Nanobody recognition of a DUF6520 family protein from Elizabethkingia

Target sequence: MILPAAIMLAAVGGAFATQMSKTTLILEDGAYFDSAVEECIKPSPEVKCQPDPTSTSCTWFDGTTTHNLKRYVNQTECGIQLFKPE

Starting nanobody, numbered sequentially rather than by an antibody scheme: DVQLVESGGGLVQAGGSLRVSCAASGRTSSTRIMGWFRQAPGKEREFVAAIRWLLGRTYYADSVKGRFTISRDSAKNTVYLQMNSLKPEDTAVYYCAASLKADKRWIRLPDFYDYWGQGTQVTVSS

Here is the predicted structure of the unmutated complex.
Amino acid sequence: MILPAAIMLAAVGGAFATQMSKTTLILEDGAYFDSAVEECIKPSPEVKCQPDPTSTSCTWFDGTTTHNLKRYVNQTECGIQLFKPE
Amino acid sequence: DVQLVESGGGLVQAGGSLRVSCAASGRTSSTRIMGWFRQAPGKEREFVAAIRWLLGRTYYADSVKGRFTISRDSAKNTVYLQMNSLKPEDTAVYYCAASLKADKRWIRLPDFYDYWGQGTQVTVSS
Repeated sequence: MILPAAIMLAAVGGAFATQMSKTTLILEDGAYFDSAVEECIKPSPEVKCQPDPTSTSCTWFDGTTTHNLKRYVNQTECGIQLFKPE
Repeated sequence: DVQLVESGGGLVQAGGSLRVSCAASGRTSSTRIMGWFRQAPGKEREFVAAIRWLLGRTYYADSVKGRFTISRDSAKNTVYLQMNSLKPEDTAVYYCAASLKADKRWIRLPDFYDYWGQGTQVTVSS
């Protein structure tokens, strides 16, 4: 559904909207690897990111460089890329 | 969750040396950064030095660089501040602090630190 043309035109639209609105958002604190100190760093204050892909990467500007934020795994390891909620 | 106890303060003449220590206990495994601050009467608490726990990267206030050395003994959960070439201006209560956060941009700010010791007095006479 659309019915062929009517994504938003159904005489009763509730079922479609209900199915699409039930997303549970799980956020985590993003991190980046700082090669100068050889550690995985969470910014302070924290930047909330999600692992489920969206059209927007989770990023953070440190005043000089924009970092793509990743999952914090441990003090020496960052993990998968993270995303901003839509 | 983390307790910090400073020791080693005292009276020393200008030009002398002194080492203060900070023993950490409790849930120390999550500590990322430890630091020293100092406070003279009537003044705000001032950053002195910090050390990253994992690999030992150090940071110093400009006023103490070249004279003070921060170090750690990870087996004893203890951080040290070796103070050389002491001046009357170094007179203060020296506080140990610990942070669970790793962001180096805020390492010089007291609000970055989650746990504090009671302080140890250092007095430098002329």

All structures and binding effects described here were predicted by a model, not measured at the bench.

Trial 1. R105K, in the nanobody's CDR3 loop, ranked worse than the starting design, which remained the incumbent. R105 had hydrogen-bonded to the backbone of target S44 and lain against target W60 and D62. The lysine variant could not be placed reliably. Since the charge was preserved, arginine's flat guanidinium group, with its several hydrogen-bond donors, probably mattered.

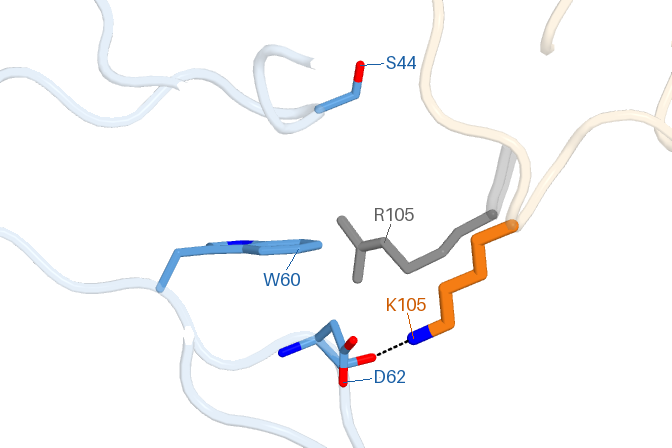
R105K beside target S44, W60 and D62, with the old side chain gray, the new one orange and target residues blue. Throughout, dashed lines are the polar contacts of just the one model drawn; the description keeps to bonds found in a majority of the models.

Trial 2. L55S, in CDR2, ranked far better and became the incumbent. Leucine had rested on target E38, whereas serine sat against target V37. Binder R32 gained a hydrogen bond to the backbone of target C40 and binder R57 reached V37, although binder K104 lost its salt bridge to target D34. A small polar residue may have let the loop settle more comfortably along this acidic stretch.

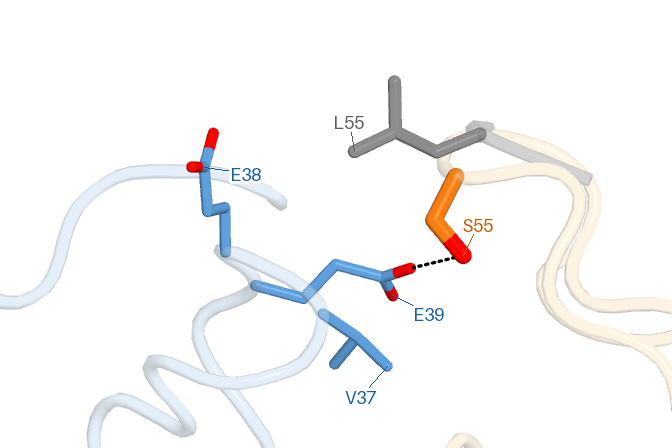
L55S with target V37, E38 and E39.

Trial 3. S29G and R32N in CDR1, with L54I and R57Y in CDR2, were together expected to help, and all four were kept. Position 29 lost its backbone hydrogen bond to target Q75. N32 hydrogen-bonded to Q75, giving up arginine's salt bridge to target E39 and hydrogen bonds to target C40 and Y72. Position 54 moved from target E39 and T76 to Q75, and Y57 covered target A36 as well as V37. Binder R52 gained packing against target E39 and I41, and the backbone of binder S55 bonded to E39, while packing faded between S55 and V37 and between binder A102 and I41. No single mutation could be credited.

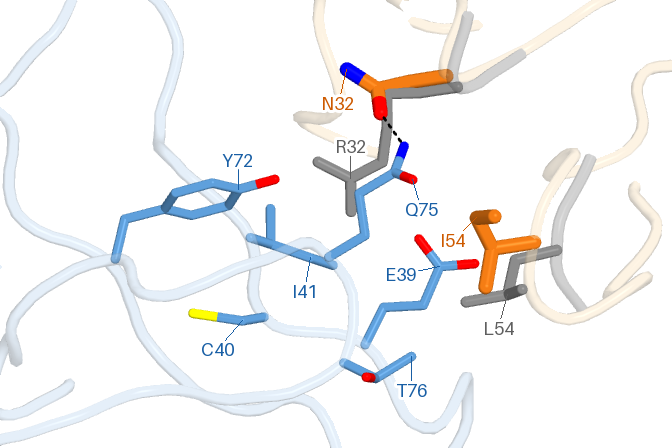
R32N and L54I with target E39, C40, I41, Y72, Q75 and T76.

Trial 4. A102V, in CDR3, was expected to hurt greatly and was discarded. Alanine had only grazed target I41 and K42, and valine yielded no trustworthy complex. The branched side chain may have crowded the loop or changed its shape.

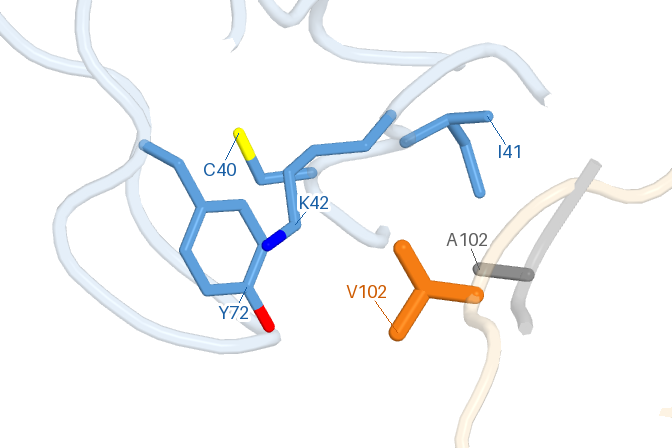
A102V with target C40, I41, K42 and Y72.

Trial 5. With S55G in CDR2, the design ranked far worse. The incumbent's serine lay against target E39, hydrogen-bonded to it through both side chain and backbone, and also bonded to the backbone of target V37. Glycine left the binding mode uncertain, plausibly because it removed the hydroxyl and loosened the loop.

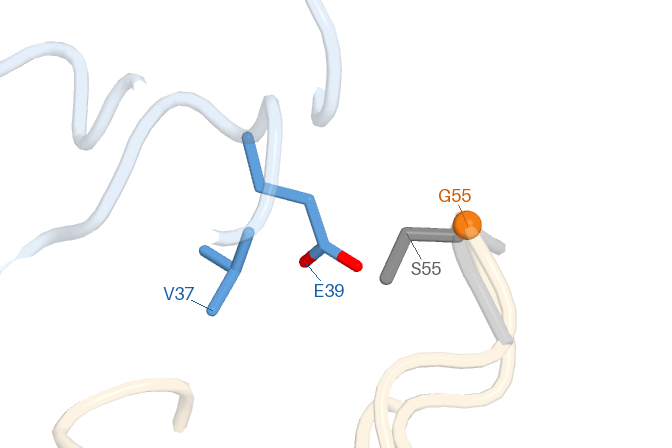
S55G overlaid on the earlier pose, with target V37 and E39.

Trial 6. K104P, in CDR3, ranked better and was carried forward. In the incumbent, lysine had again formed a salt bridge with target D34. Proline instead packed against target I41, which binder R52 ceased to do. Its ring probably offered a compact nonpolar contact while restraining the backbone, a fair exchange for an ion pair that had come and gone between designs.

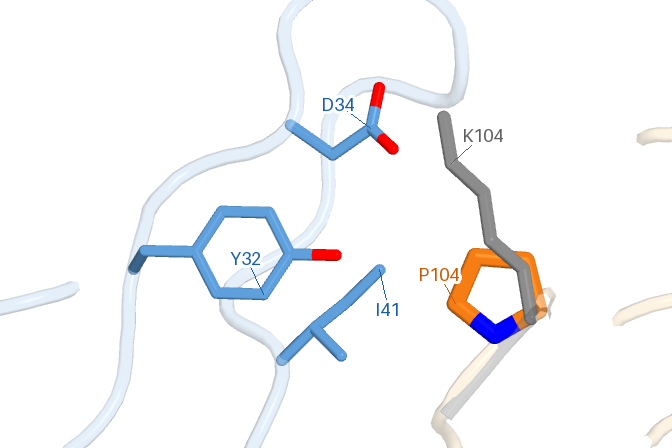
K104P with target Y32, D34 and I41.

Trial 7. The combination of N32K, R52K, Y57R and I107L, spanning all three CDRs, ranked far worse. N32 had bonded to target Q75, R52 had paired with target E39, and both R52 and Y57 had touched target V37. I107 had made no lasting contact. The variant had no dependable placement, and this trial alone could not apportion the loss.

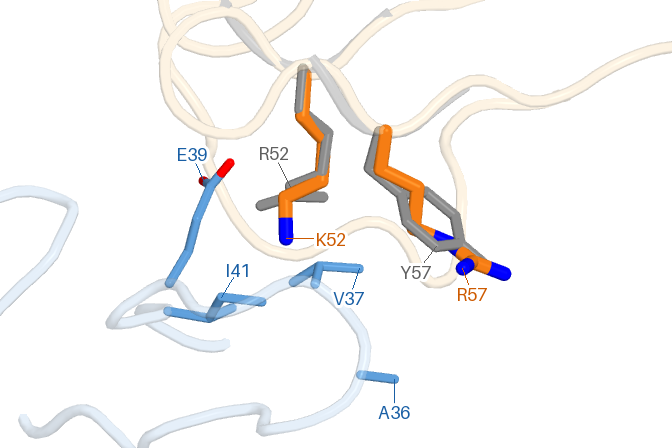
Y57R and R52K overlaid on the earlier pose, with target A36, V37, E39 and I41.

Trial 8. Y57S, in CDR2, was expected to hurt substantially. Tyrosine had packed against target V37, and the serine variant's position was uncertain. Serine kept a hydroxyl but lacked the ring, suggesting that the valine needed a broad nonpolar partner.

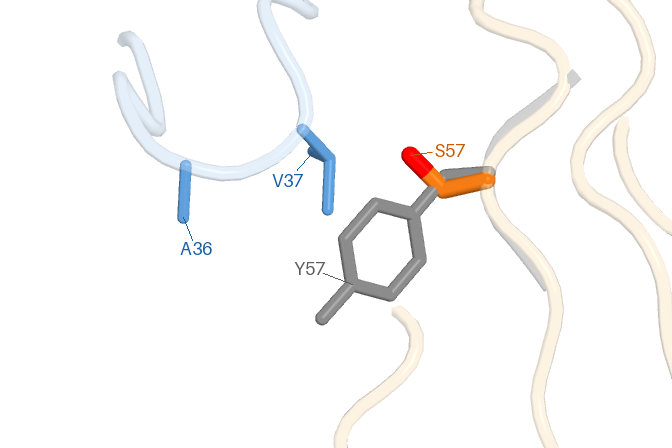
Y57S overlaid on the earlier pose, with target A36 and V37.

Trial 9. P104I ranked far worse than the incumbent. Proline had supplied CDR3's contact with target I41. Isoleucine could in principle have offered similar packing, yet no convincing complex emerged, so hydrophobicity alone seemed insufficient.

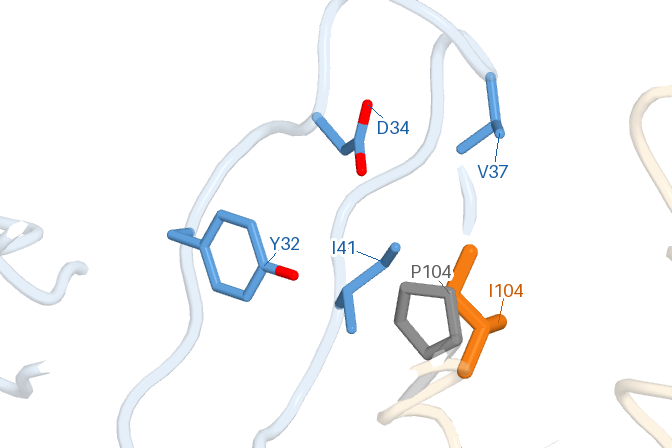
P104I overlaid on the earlier pose, with target Y32, D34, V37 and I41.

Trial 10. The CDR3 mutation D103N was expected to hurt severely. Aspartate had lain against target P43 and S44 and hydrogen-bonded to the S44 backbone. Asparagine, nearly the same size, left the pose unresolved. The charged carboxylate may have been the better hydrogen-bond acceptor, or may have helped organize its own loop.

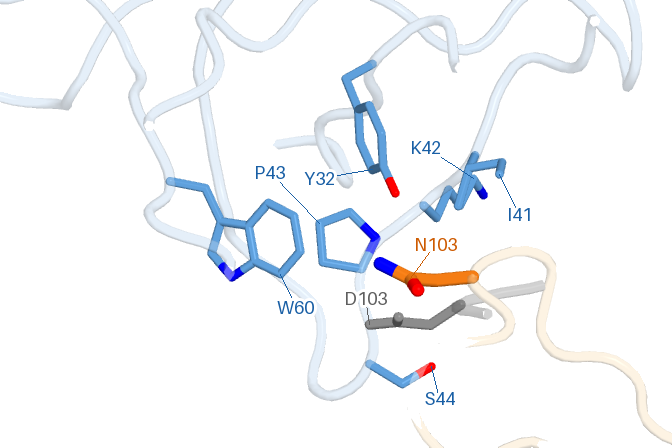
D103N overlaid on the earlier pose, with target residues including P43, S44 and W60.

Trial 11. P104V ranked far worse. Valine was closer than isoleucine to proline's size, but it too gave no reliable pose in which to assess the contact with target I41. This strengthened the inference that proline's backbone constraint counted.

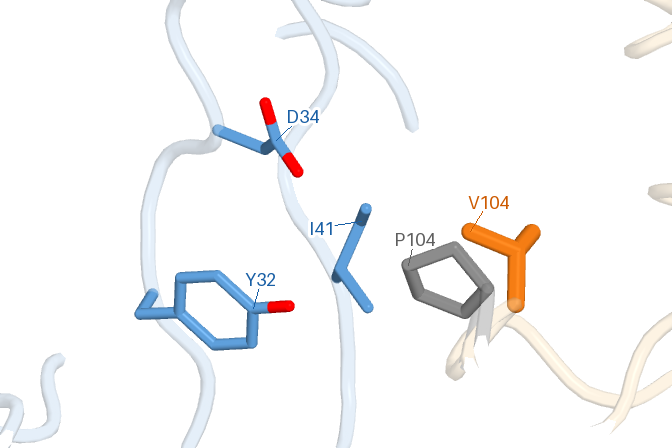
P104V overlaid on the earlier pose, with target Y32, D34 and I41.

Trial 12. A102Y, in CDR3, was expected to hurt greatly. Alanine had merely brushed target I41, and the tyrosine variant could not be positioned with confidence. As with valine, the likely lesson was that a light contact need not mean spare room.

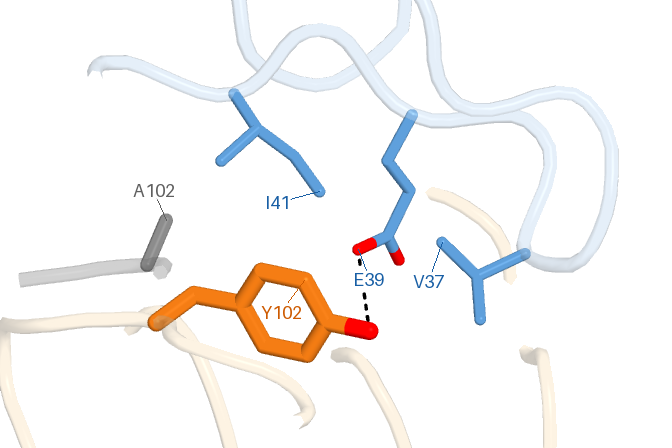
A102Y with target V37, E39 and I41.

Trial 13. Together, R52G, I54V and Y59L in CDR2 and P104V in CDR3 ranked far worse. R52 had engaged target V37 and E39, I54 had met target Q75, Y59 had skimmed V37, and P104 had rested on target I41. The new arrangement was uncertain. P104V had already been damaging alone, so the cost of the other three remained unknown.

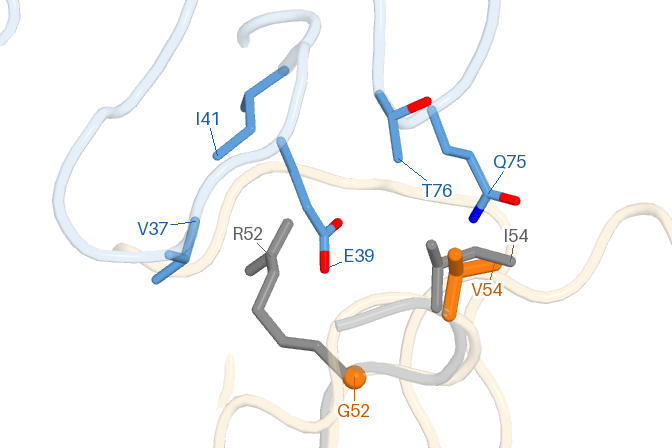
I54V and R52G overlaid on the earlier pose, with target V37, E39, I41, Q75 and T76.

Trial 14. Y57Q ranked far worse. Glutamine still packed against target V37, as tyrosine had, although binder S55 lost its packing on target E39. These modest changes did not fully explain so large a drop. A flexible amide may have been a poor substitute for a rigid aromatic face.

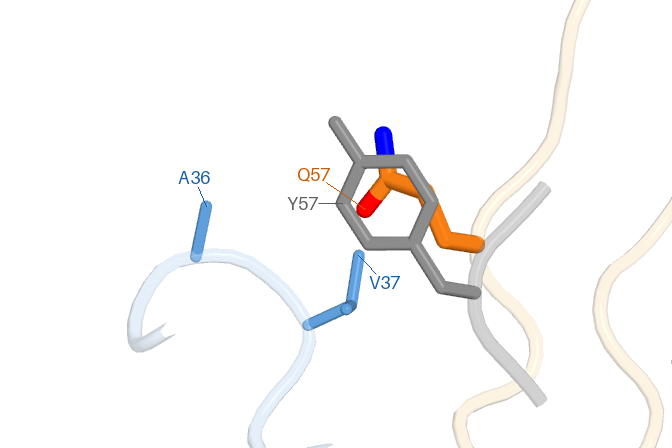
Y57Q with target A36 and V37.

Trial 15. On its own, R52K was expected to hurt severely. Arginine had packed against target V37 and E39 while forming a salt bridge with the latter. Lysine kept the charge but gave no credible pose, suggesting that arginine's reach and two-pronged hydrogen bonding suited this glutamate.

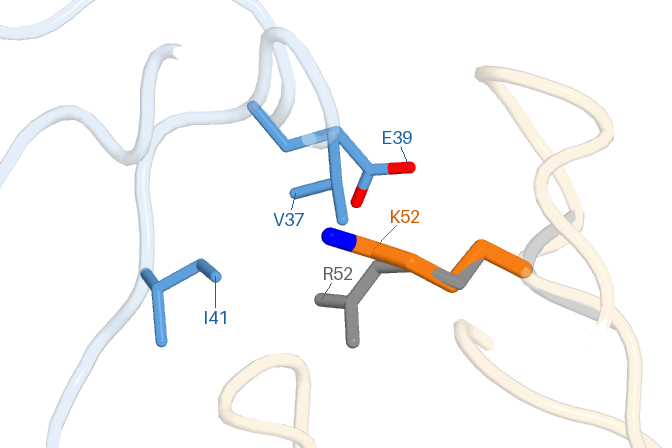
R52K overlaid on the earlier pose, with target V37, E39 and I41.

Trial 16. Y57R, a return to the starting residue, ranked far worse. Tyrosine's contact with target V37 gave way to an uncertain complex. Arginine had reached that valine in trial 2, so its suitability apparently depended on surrounding residues that had since changed.

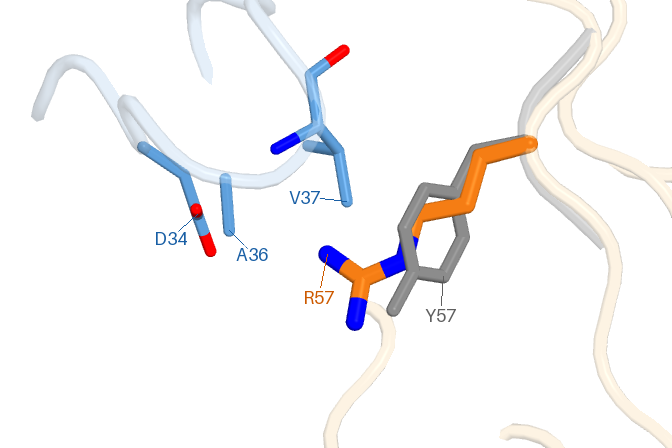
Y57R overlaid on the earlier pose, with target D34, A36 and V37.

Trial 17. T31V, in CDR1, ranked about level with the incumbent and was not adopted. Both similarly shaped residues made only glancing contact with target Q75, so the threonine hydroxyl appeared to contribute little.

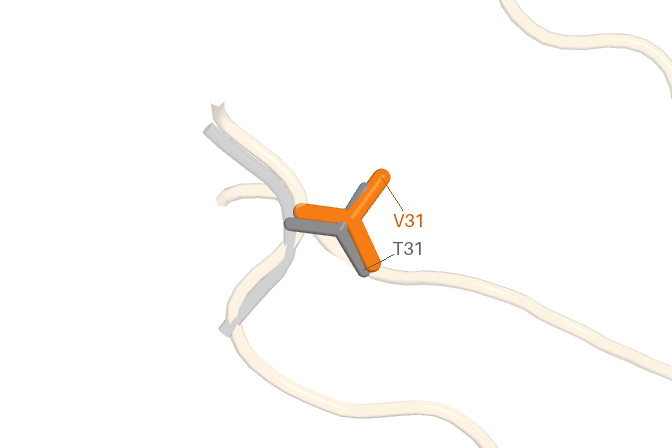
T31V, with no target residue near enough to be drawn.

Trial 18. K101Y, in CDR3, was expected to hurt. Lysine had lightly touched target S44, and tyrosine grazed both S44 and target E46. These faint contacts did not explain the result, though losing a positive charge near a glutamate may have played a part.

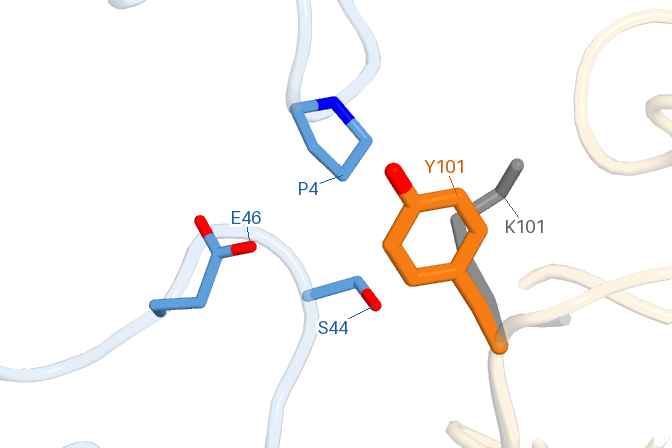
K101Y, with the old binder overlaid on the new pose, beside target P4, S44 and E46.

The best design was the incumbent from trial 6, carrying S29G, R32N, L54I, L55S, R57Y and K104P. It ranked far better than the start, and its interface was predicted with confidence.

Final sequence: DVQLVESGGGLVQAGGSLRVSCAASGRTGSTNIMGWFRQAPGKEREFVAAIRWISGYTYYADSVKGRFTISRDSAKNTVYLQMNSLKPEDTAVYYCAASLKADPRWIRLPDFYDYWGQGTQVTVSS

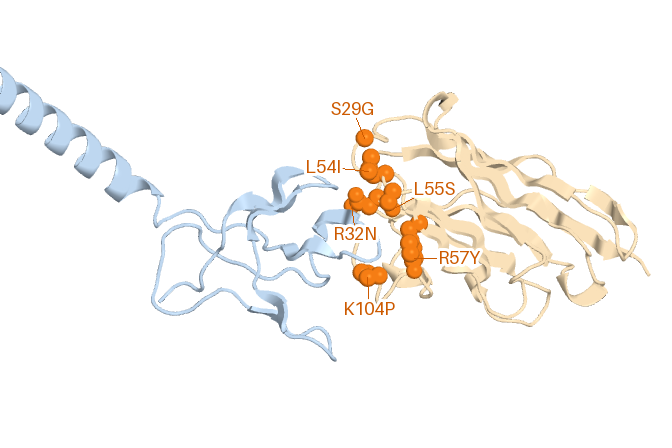
The whole final complex, with the target pale blue, the binder pale orange and side chains that differ from the start as orange spheres.

The predictions favored a binder that held target V37 and E39 with CDR2: arginine at 52 for the salt bridge, serine at 55 for close hydrogen bonds, and tyrosine at 57 over the valine. In CDR3 they favored a small alanine at 102, aspartate at 103 against target P43 and S44, proline at 104 on target I41, and arginine at 105 against target W60 and D62. Binder D103, R105 and W106 all hydrogen-bonded to the target's S44 backbone, and binder N32 and I54 met target Q75, although positions 32, 54 and 106 were never tested alone.

The predictions disfavored added bulk at binder position 102, glycine or leucine at 55, loss of the ring at 57 or 104, and tyrosine at 101. Even conservative exchanges, lysine for arginine at 52 or 105 and asparagine for aspartate at 103, were expected to weaken binding.